The starting design is a nanobody modelled against a response regulatory domain-containing protein from an Acidobacteriota bacterium. All structures and binding changes here are computational predictions, not observations. Residues are numbered sequentially along each chain, not by an antibody scheme.

Target: MPRVLIVDDQKFVRDALRDLLAAKEPYWELSEAANGHEAVDLVRRTTPEVVVLDIVMDGMGGVAAAYEIQAIAPETKIVFISTHYTVGEASIITHLVGTGAFVQKADTARLLIPTIKRLLEEAGQPA

Starting nanobody: QVQLVESGGGLVQPGRSLRLSCAASGYAARLLDMAWYRQAPGKQRELVASISVRGSTNYADSVKGRFTISRDNGKNTVYLQMNSLKPEDTAVYYCNVGGLPYWGQGTQVTVSS

This is the structural model for those sequences.
């Protein structure tokens, strides 16, 4: 059973992503965090297979959270989400963190689940 | 590669002001938290100020009301305005990508009569 952590400081976004994933992948175990610190704490306790992580959050931002997540749970896969980013920005962030797939928030209905499944298959996890 | 270059340090008298700049090459400034740290001789590096992606700021108690962090995402630059400088502010000031081990080379600030 893949465990997927959804991290965004906006409840509306978390609800929409949870509803999308639960409707299309009812056997995935979903959890949520409202900020970077909460996300890191949950990863330390539960080591989810995938974290869907908003870049733009107040307090601890998504890039800092991903960096810490990779240090404590290096097998956990990161999918960054953001309203907008360039290829250059994605490349820089991947360099800083050492990993990460990217999905624009506007594309999550189309691309999020296929992206998560690809990352799970690369890790040898059941999709 | 991410490169951070600090500037604006110098020797100033107590009560004066300085503005530090951190120019970033190849970093996605609008998507990153940024911070200023300082290290005085014989002391540990300490957080001075931070600014989040959304623009929220945080300050060390010793500088509140005197220092202001700001950013210009269009120029990939972060600033530290330092007013009412004291001898205790003497240190090398470092720019940092918040929460990550990416540092500039530092700029010296010396406050002395």
């Amino acid at each position: 059973m893949p465990r997927v952590l959804i991290v965004d400081d906006q409840k509306f976004v978390r609800d929409a992503l949870r509803d999308l994933l639960a409707a299309k992948e009812p056997y995935w175990e979903l959890s949520e965090a409202a900020n970077g610190h909460e996300a890191v704490d949950l990863v330390r306790r539960t080591t989810p297979e995938v974290v869907v992580l908003d870049i733009v959050m107040d307090g601890m931002g998504g890039v800092a959270a991903a960096y810490e997540i990779q240090a404590i749970a290096p097998e956990t896969k990161i999918v960054f989400i953001s309203t907008h980013y360039t290829v250059g920005e994605a490349s820089i962030i991947t360099h800083l963190v050492g990993t990460g797939a990217f999905v624009q928030k506007a594309d999550t209905a189309r691309l999020l689940i296929p992206t998560i499944k690809r990352l799970l298959e690369e890790a040898g996890q059941p999709a | 590669q991410v490169q951070l270059v600090e500037s604006g340090g110098g020797l100033v008298q107590p009560g004066r002001s300085l503005r530090l700049s951190c120019a970033a090459s190849g970093y996605a400034a609008r998507l990153l938290d940024m911070a200023w740290y300082r290290q005085a001789p014989g002391k540990q590096r300490e957080l001075v100020a931070s600014i989040s992606v959304r623009g929220s700021t945080n300050y060390a108690d010793s500088v509140k009301g005197r220092f202001t962090i700001s950013r210009d995402n269009g120029k990939n630059t972060v600033y530290l305005q330092m007013n009412s400088l004291k001898p205790e502010d003497t240190a090398v000031y470092y720019c940092n990508v918040g929460g990550l081990p990416y540092w500039g080379q530092g700029t010296q600030v010396t406050v002395s009569s």

The nanobody's CDR1 lies against the target's helical residues V63, E89, I93 and L96 and reaches the neighbouring loops. CDR2 follows the target loop from V56 to D58, while CDR3 meets target V63, A64, Y67 and L96. Each variant alters the parent, meaning the best design so far, and is compared with it. Substitutions always name binder residues.

What does D33→L do in CDR1? Computed binding goes down sharply. The aspartate hydrogen-bonds to the backbone of target G61, and with leucine the complex cannot be modelled reliably. Leucine's side chain cannot form that bond, which may explain the loss.

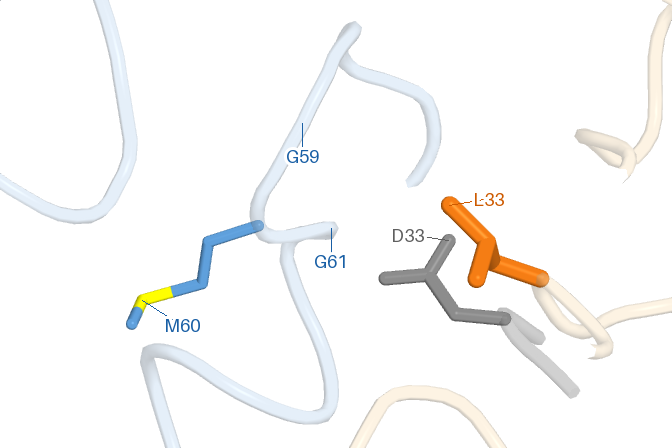
D33→L beside target G59, M60 and G61, with the old side chain gray, the new one orange and target residues blue. Throughout, dashed lines are the polar contacts of just the one model drawn; the text follows the consensus of the predictions, so the two can differ.

How does Y102→V fare in CDR3? It outperforms the parent in silico and is carried forward. The tyrosine rests against target L96 and hydrogen-bonds to its backbone, whereas valine only grazes it. These reduced contacts do not explain the gain.

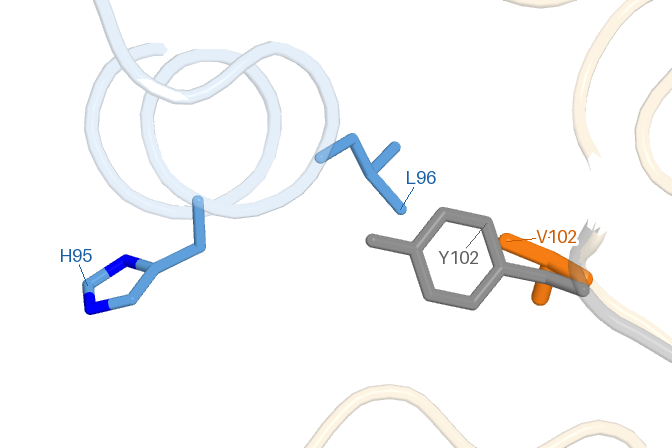
Y102→V near target H95 and L96.

What follows from L31→A in CDR1? Predicted binding is greatly reduced. The leucine nestles against target I55, E89 and I93, while the alanine variant finds no dependable placement. A methyl group is probably too short to fill this largely hydrophobic spot.

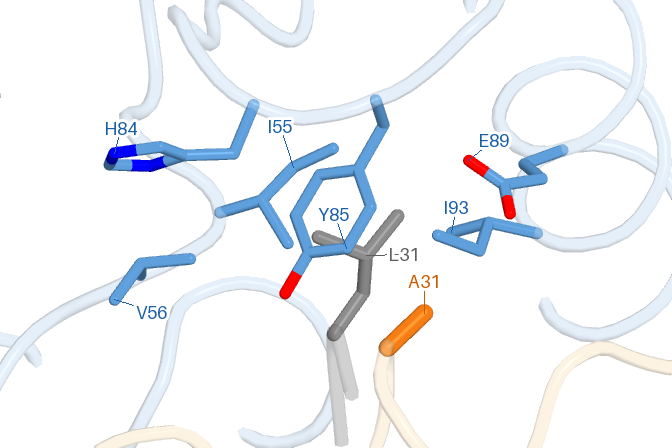
L31→A among target residues including I55, E89 and I93.

What about G99→M in CDR3? It is predicted to be very damaging. The glycine skims target A64 and Y67. Methionine reaches target M60, but binder R54 loses contact with target M57. A long side chain here may disturb how the nanobody sits.

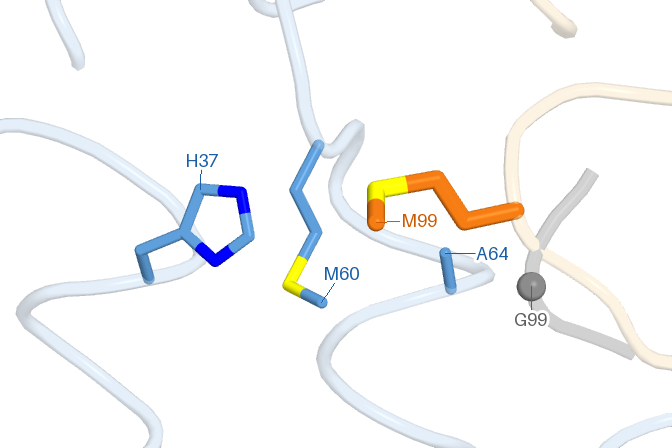
G99→M near target H37, M60 and A64.

Does A29→S in CDR1 make a difference? Predicted binding is essentially unchanged, and the parent stays. Neither residue keeps steady contact with the target, so the added hydroxyl seems to have little to act on.

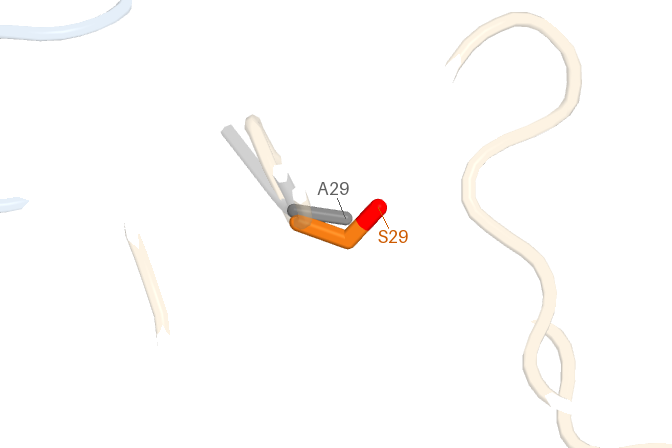
A29→S, with no target residue close enough to draw.

And next door, A28→N? Computed binding goes down steeply. The alanine lies against target E89, and with asparagine no trustworthy arrangement emerges. The larger, polar side chain may not fit so close to the helix.

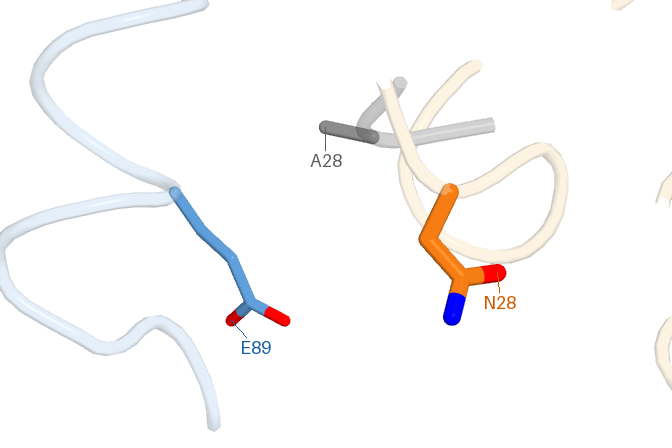
A28→N beside target E89.

How does L31→N compare with the parent? It underperforms badly in silico. Leucine's contacts with target I55, E89 and I93 give way to an uncertain placement. Asparagine is near leucine in size, so its polar amide is probably a poor partner for the two isoleucines.

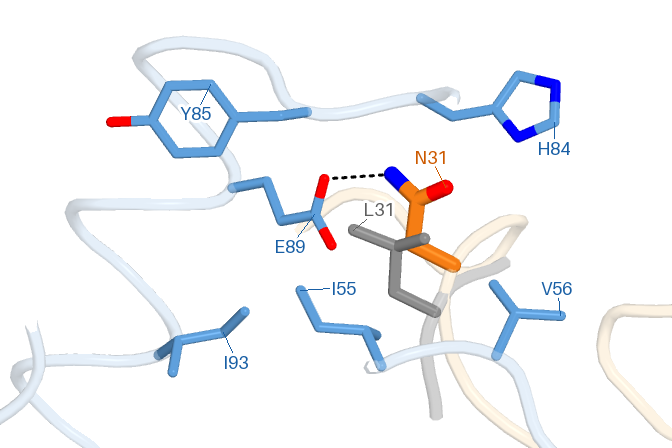
L31→N among target residues including I55, E89 and I93.

What happens when L32→V and D33→Y come together in CDR1? Predicted binding is severely reduced. In the parent, the leucine touches target V63 and L96 and the aspartate bonds to the backbone of target G61. The variant cannot be placed with confidence. This echoes D33→L, though the pair alone cannot apportion the blame.

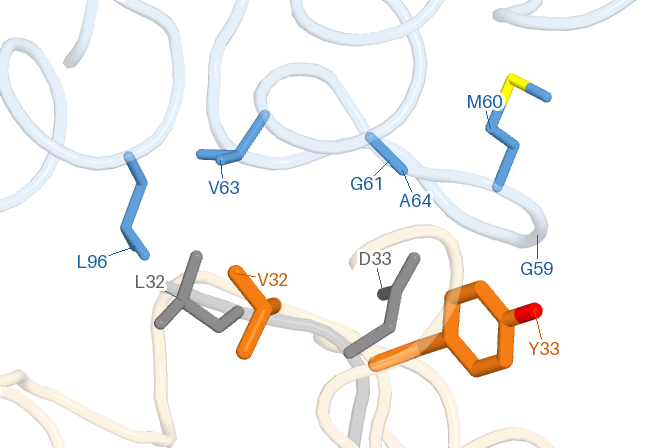
L32→V and D33→Y near target residues including G61, V63 and L96.

What comes of pairing R54→G in CDR2 with G98→Y in CDR3? Predicted binding is improved, and both substitutions enter the parent. The arginine forms a salt bridge with target D9, bonds to the backbone of target V56 and lies along V56 to D58. Glycine merely brushes target M57 and D58, and position 98 only grazes target A64 before and after.

Elsewhere, binder S52 gains contact with target G59 and the backbone of binder S56 bonds to target D58, while binder L100 leaves target V63. CDR2 may be settling differently against the loop, but neither substitution can be credited alone.

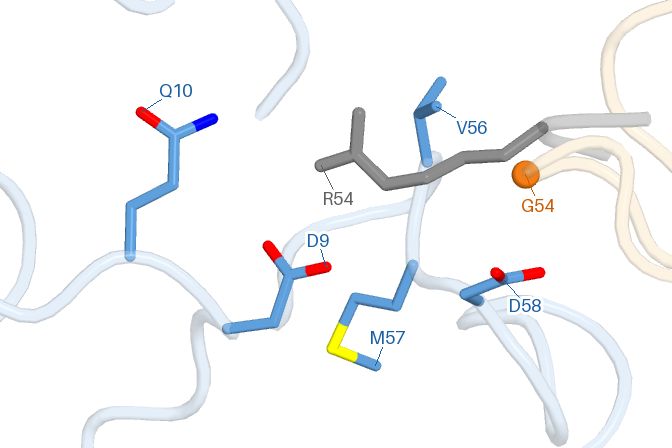
R54→G beside target D9, Q10, V56, M57 and D58.

What does G26→T bring to CDR1? It is predicted to be advantageous and joins the parent. Glycine hardly reaches target I92, whereas threonine sits against it. Its methyl group plausibly adds enough hydrophobic contact to outweigh a hydrogen bond lost between binder S56 and target D58.

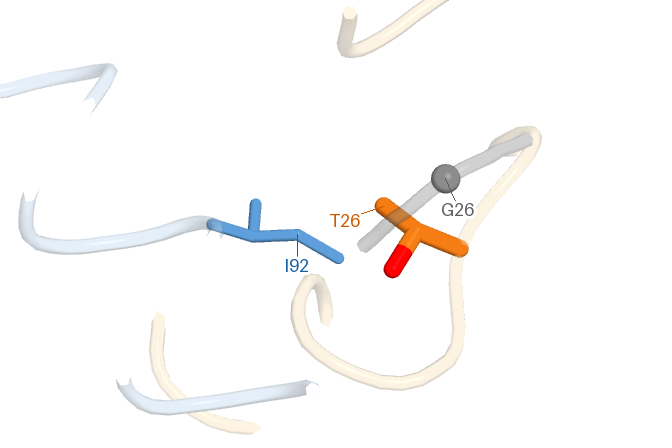
G26→T beside target I92.

How does CDR3 respond to L100→Q? Computed binding goes down. Leucine in this parent spans target A64, Y67 and L96, but glutamine keeps only Y67. A polar amide seems less suited to this hydrophobic patch.

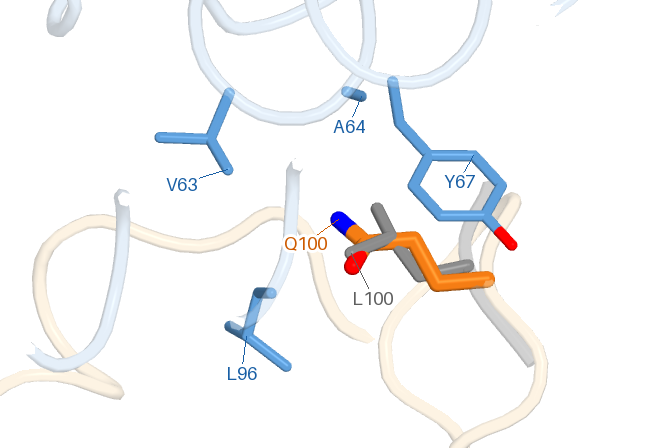
L100→Q near target V63, A64, Y67 and L96.

And to L100→A? This variant also underperforms in silico. Alanine retains only target Y67 of leucine's three partners. Binder D33 picks up target A64, while binder S52 loses target G59. Being nonpolar is apparently not enough without leucine's reach.

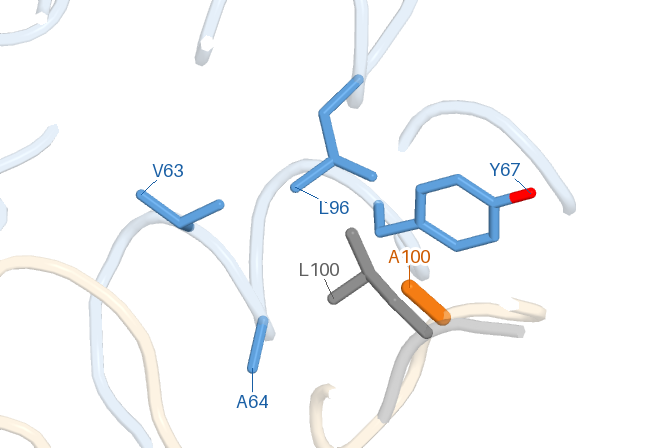
L100→A near target V63, A64, Y67 and L96.

What is the effect of L31→I, a swap between isomers? It is predicted to be highly damaging. Isoleucine still meets target I55, E89 and I93, but binder A28 loses target E89 and I92, and binder S56 trades its bond to the backbone of target G59 for one to D58. Branching nearer the backbone may displace CDR1, suggesting that shape matters here alongside size and hydrophobicity.

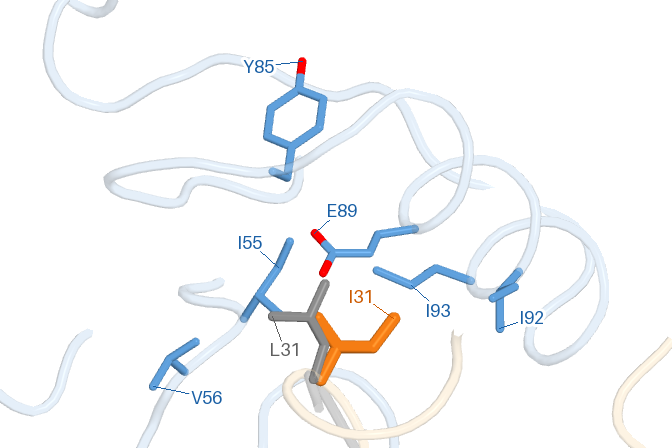
L31→I among target residues including I55, E89, I92 and I93.

Where does V53→I in CDR2 lead? Predicted binding is reduced. Isoleucine keeps valine's contact with target V56 and adds I55, yet binder S52 and S56 both let go of target G59, with binder S56 bonding to target D58 instead. The extra carbon may nudge CDR2 out of position.

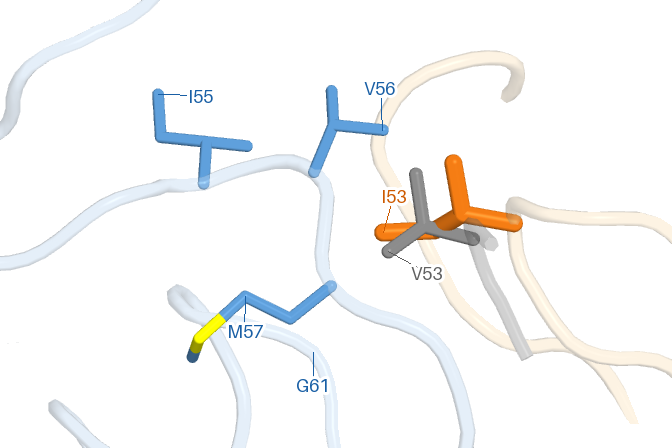
V53→I near target I55, V56, M57 and G61.

What about its neighbour, with G54→L? It is predicted to be tolerated, with no clear gain, so glycine stays. In the current parent, glycine makes a backbone-to-backbone hydrogen bond with target M57. Leucine instead lies along target V56, M57 and D58, while binder S52 and S56 shift as in the previous variant. The added surface may roughly offset the lost contacts.

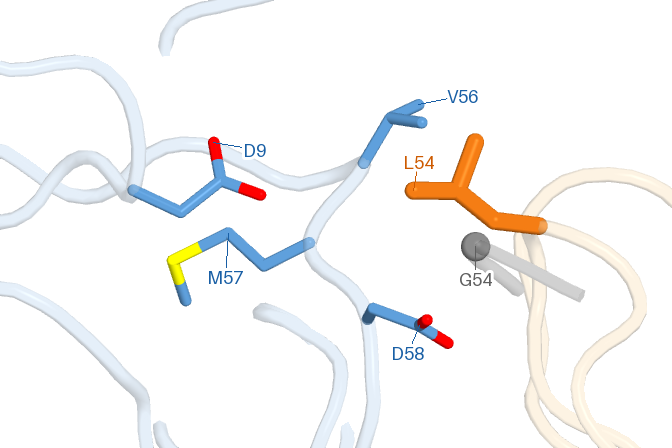
G54→L beside target D9, V56, M57 and D58.

How do G99→K and L100→F fare together? Computed binding goes down. Where glycine only skims target Y67, lysine touches target A64 and forms a salt bridge with E68. Phenylalanine keeps target Y67 and L96, exchanging A64 for V63 and V97, and binder S52 loses target G59. The added bulk may unsettle the fit despite the new contacts, though the two effects cannot be separated.

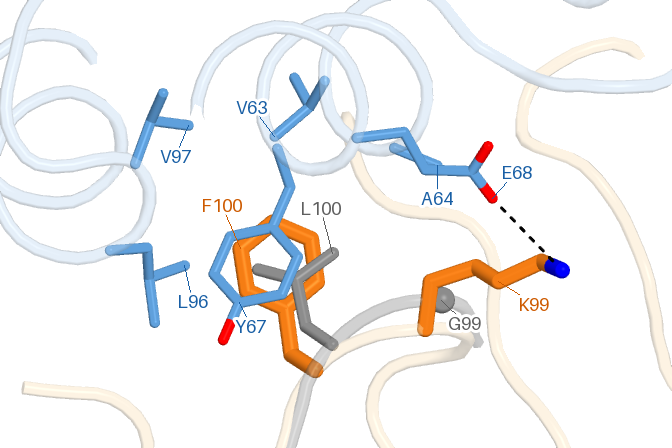
G99→K and L100→F near target V63, A64, Y67, E68, L96 and V97.

What does L32→V do by itself? It underperforms the parent in silico. Leucine bridges target V63 and L96, while the shorter valine reaches only V63, and a new contact between binder S52 and target D58 does not compensate. The drop is milder than with D33→Y alongside, hinting that the tyrosine added harm, although the parents differ.

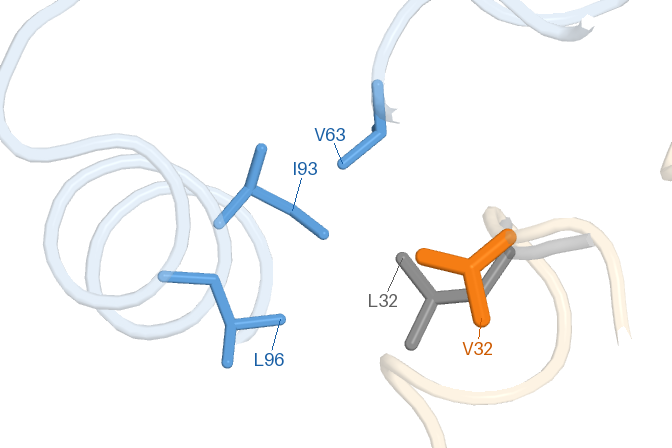
L32→V near target V63, I93 and L96.

What results from combining Y98→N and P101→A in CDR3? Predicted binding is reduced. Position 98 grazes target A64 with either residue, while proline's contact with target Y67 fades with alanine. Losing proline's rigid ring against the aromatic side chain is a plausible cause, but position 98 may also contribute.

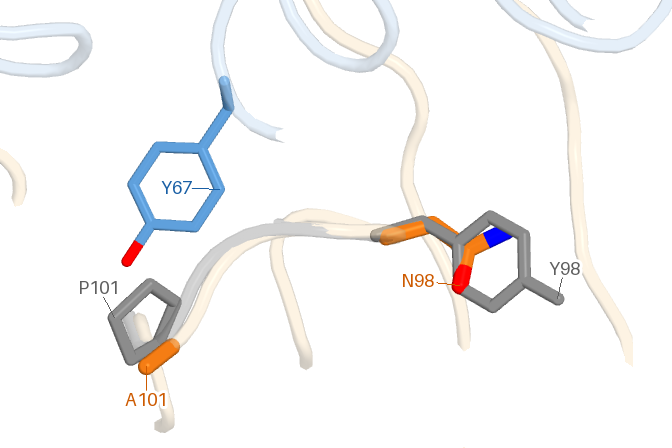
The Y98→N and P101→A variant near target Y67.

The best design overall carries G26→T, R54→G, G98→Y and Y102→V. It far outperforms the starting nanobody in silico, and its interface is modelled with confidence.

Final nanobody: QVQLVESGGGLVQPGRSLRLSCAASTYAARLLDMAWYRQAPGKQRELVASISVGGSTNYADSVKGRFTISRDNGKNTVYLQMNSLKPEDTAVYYCNVYGLPVWGQGTQVTVSS

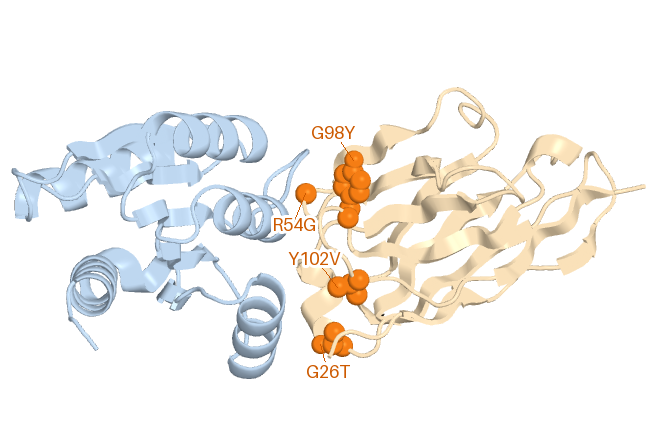
The whole final complex, with the target pale blue, the binder pale orange and side chains that differ from the start as orange spheres.

For this target, the predictions favor closely fitted hydrophobic side chains at three binder positions: L31 against target I55 and I93, L32 across target V63 and L96, and L100 over target A64, Y67 and L96. They also favor binder D33 bonding to the backbone of target G61, a small A28 beside target E89, and T26 against target I92. Binder R30 keeps its salt bridge with target E89 and P101 its contact with target Y67, though neither is varied alone.

Along the target's V56 to G59 loop, the predictions prefer binder V53 to isoleucine and accept glycine or leucine at binder position 54. In CDR3, they favor valine over tyrosine at 102. They argue against shortening the three leucines, making 31 or 100 polar, or replacing D33 with a bulky hydrophobic residue, and they give no support to long side chains at 99. Even an isomer at 31 is costly in the models, so a close fit appears to matter more than added contacts.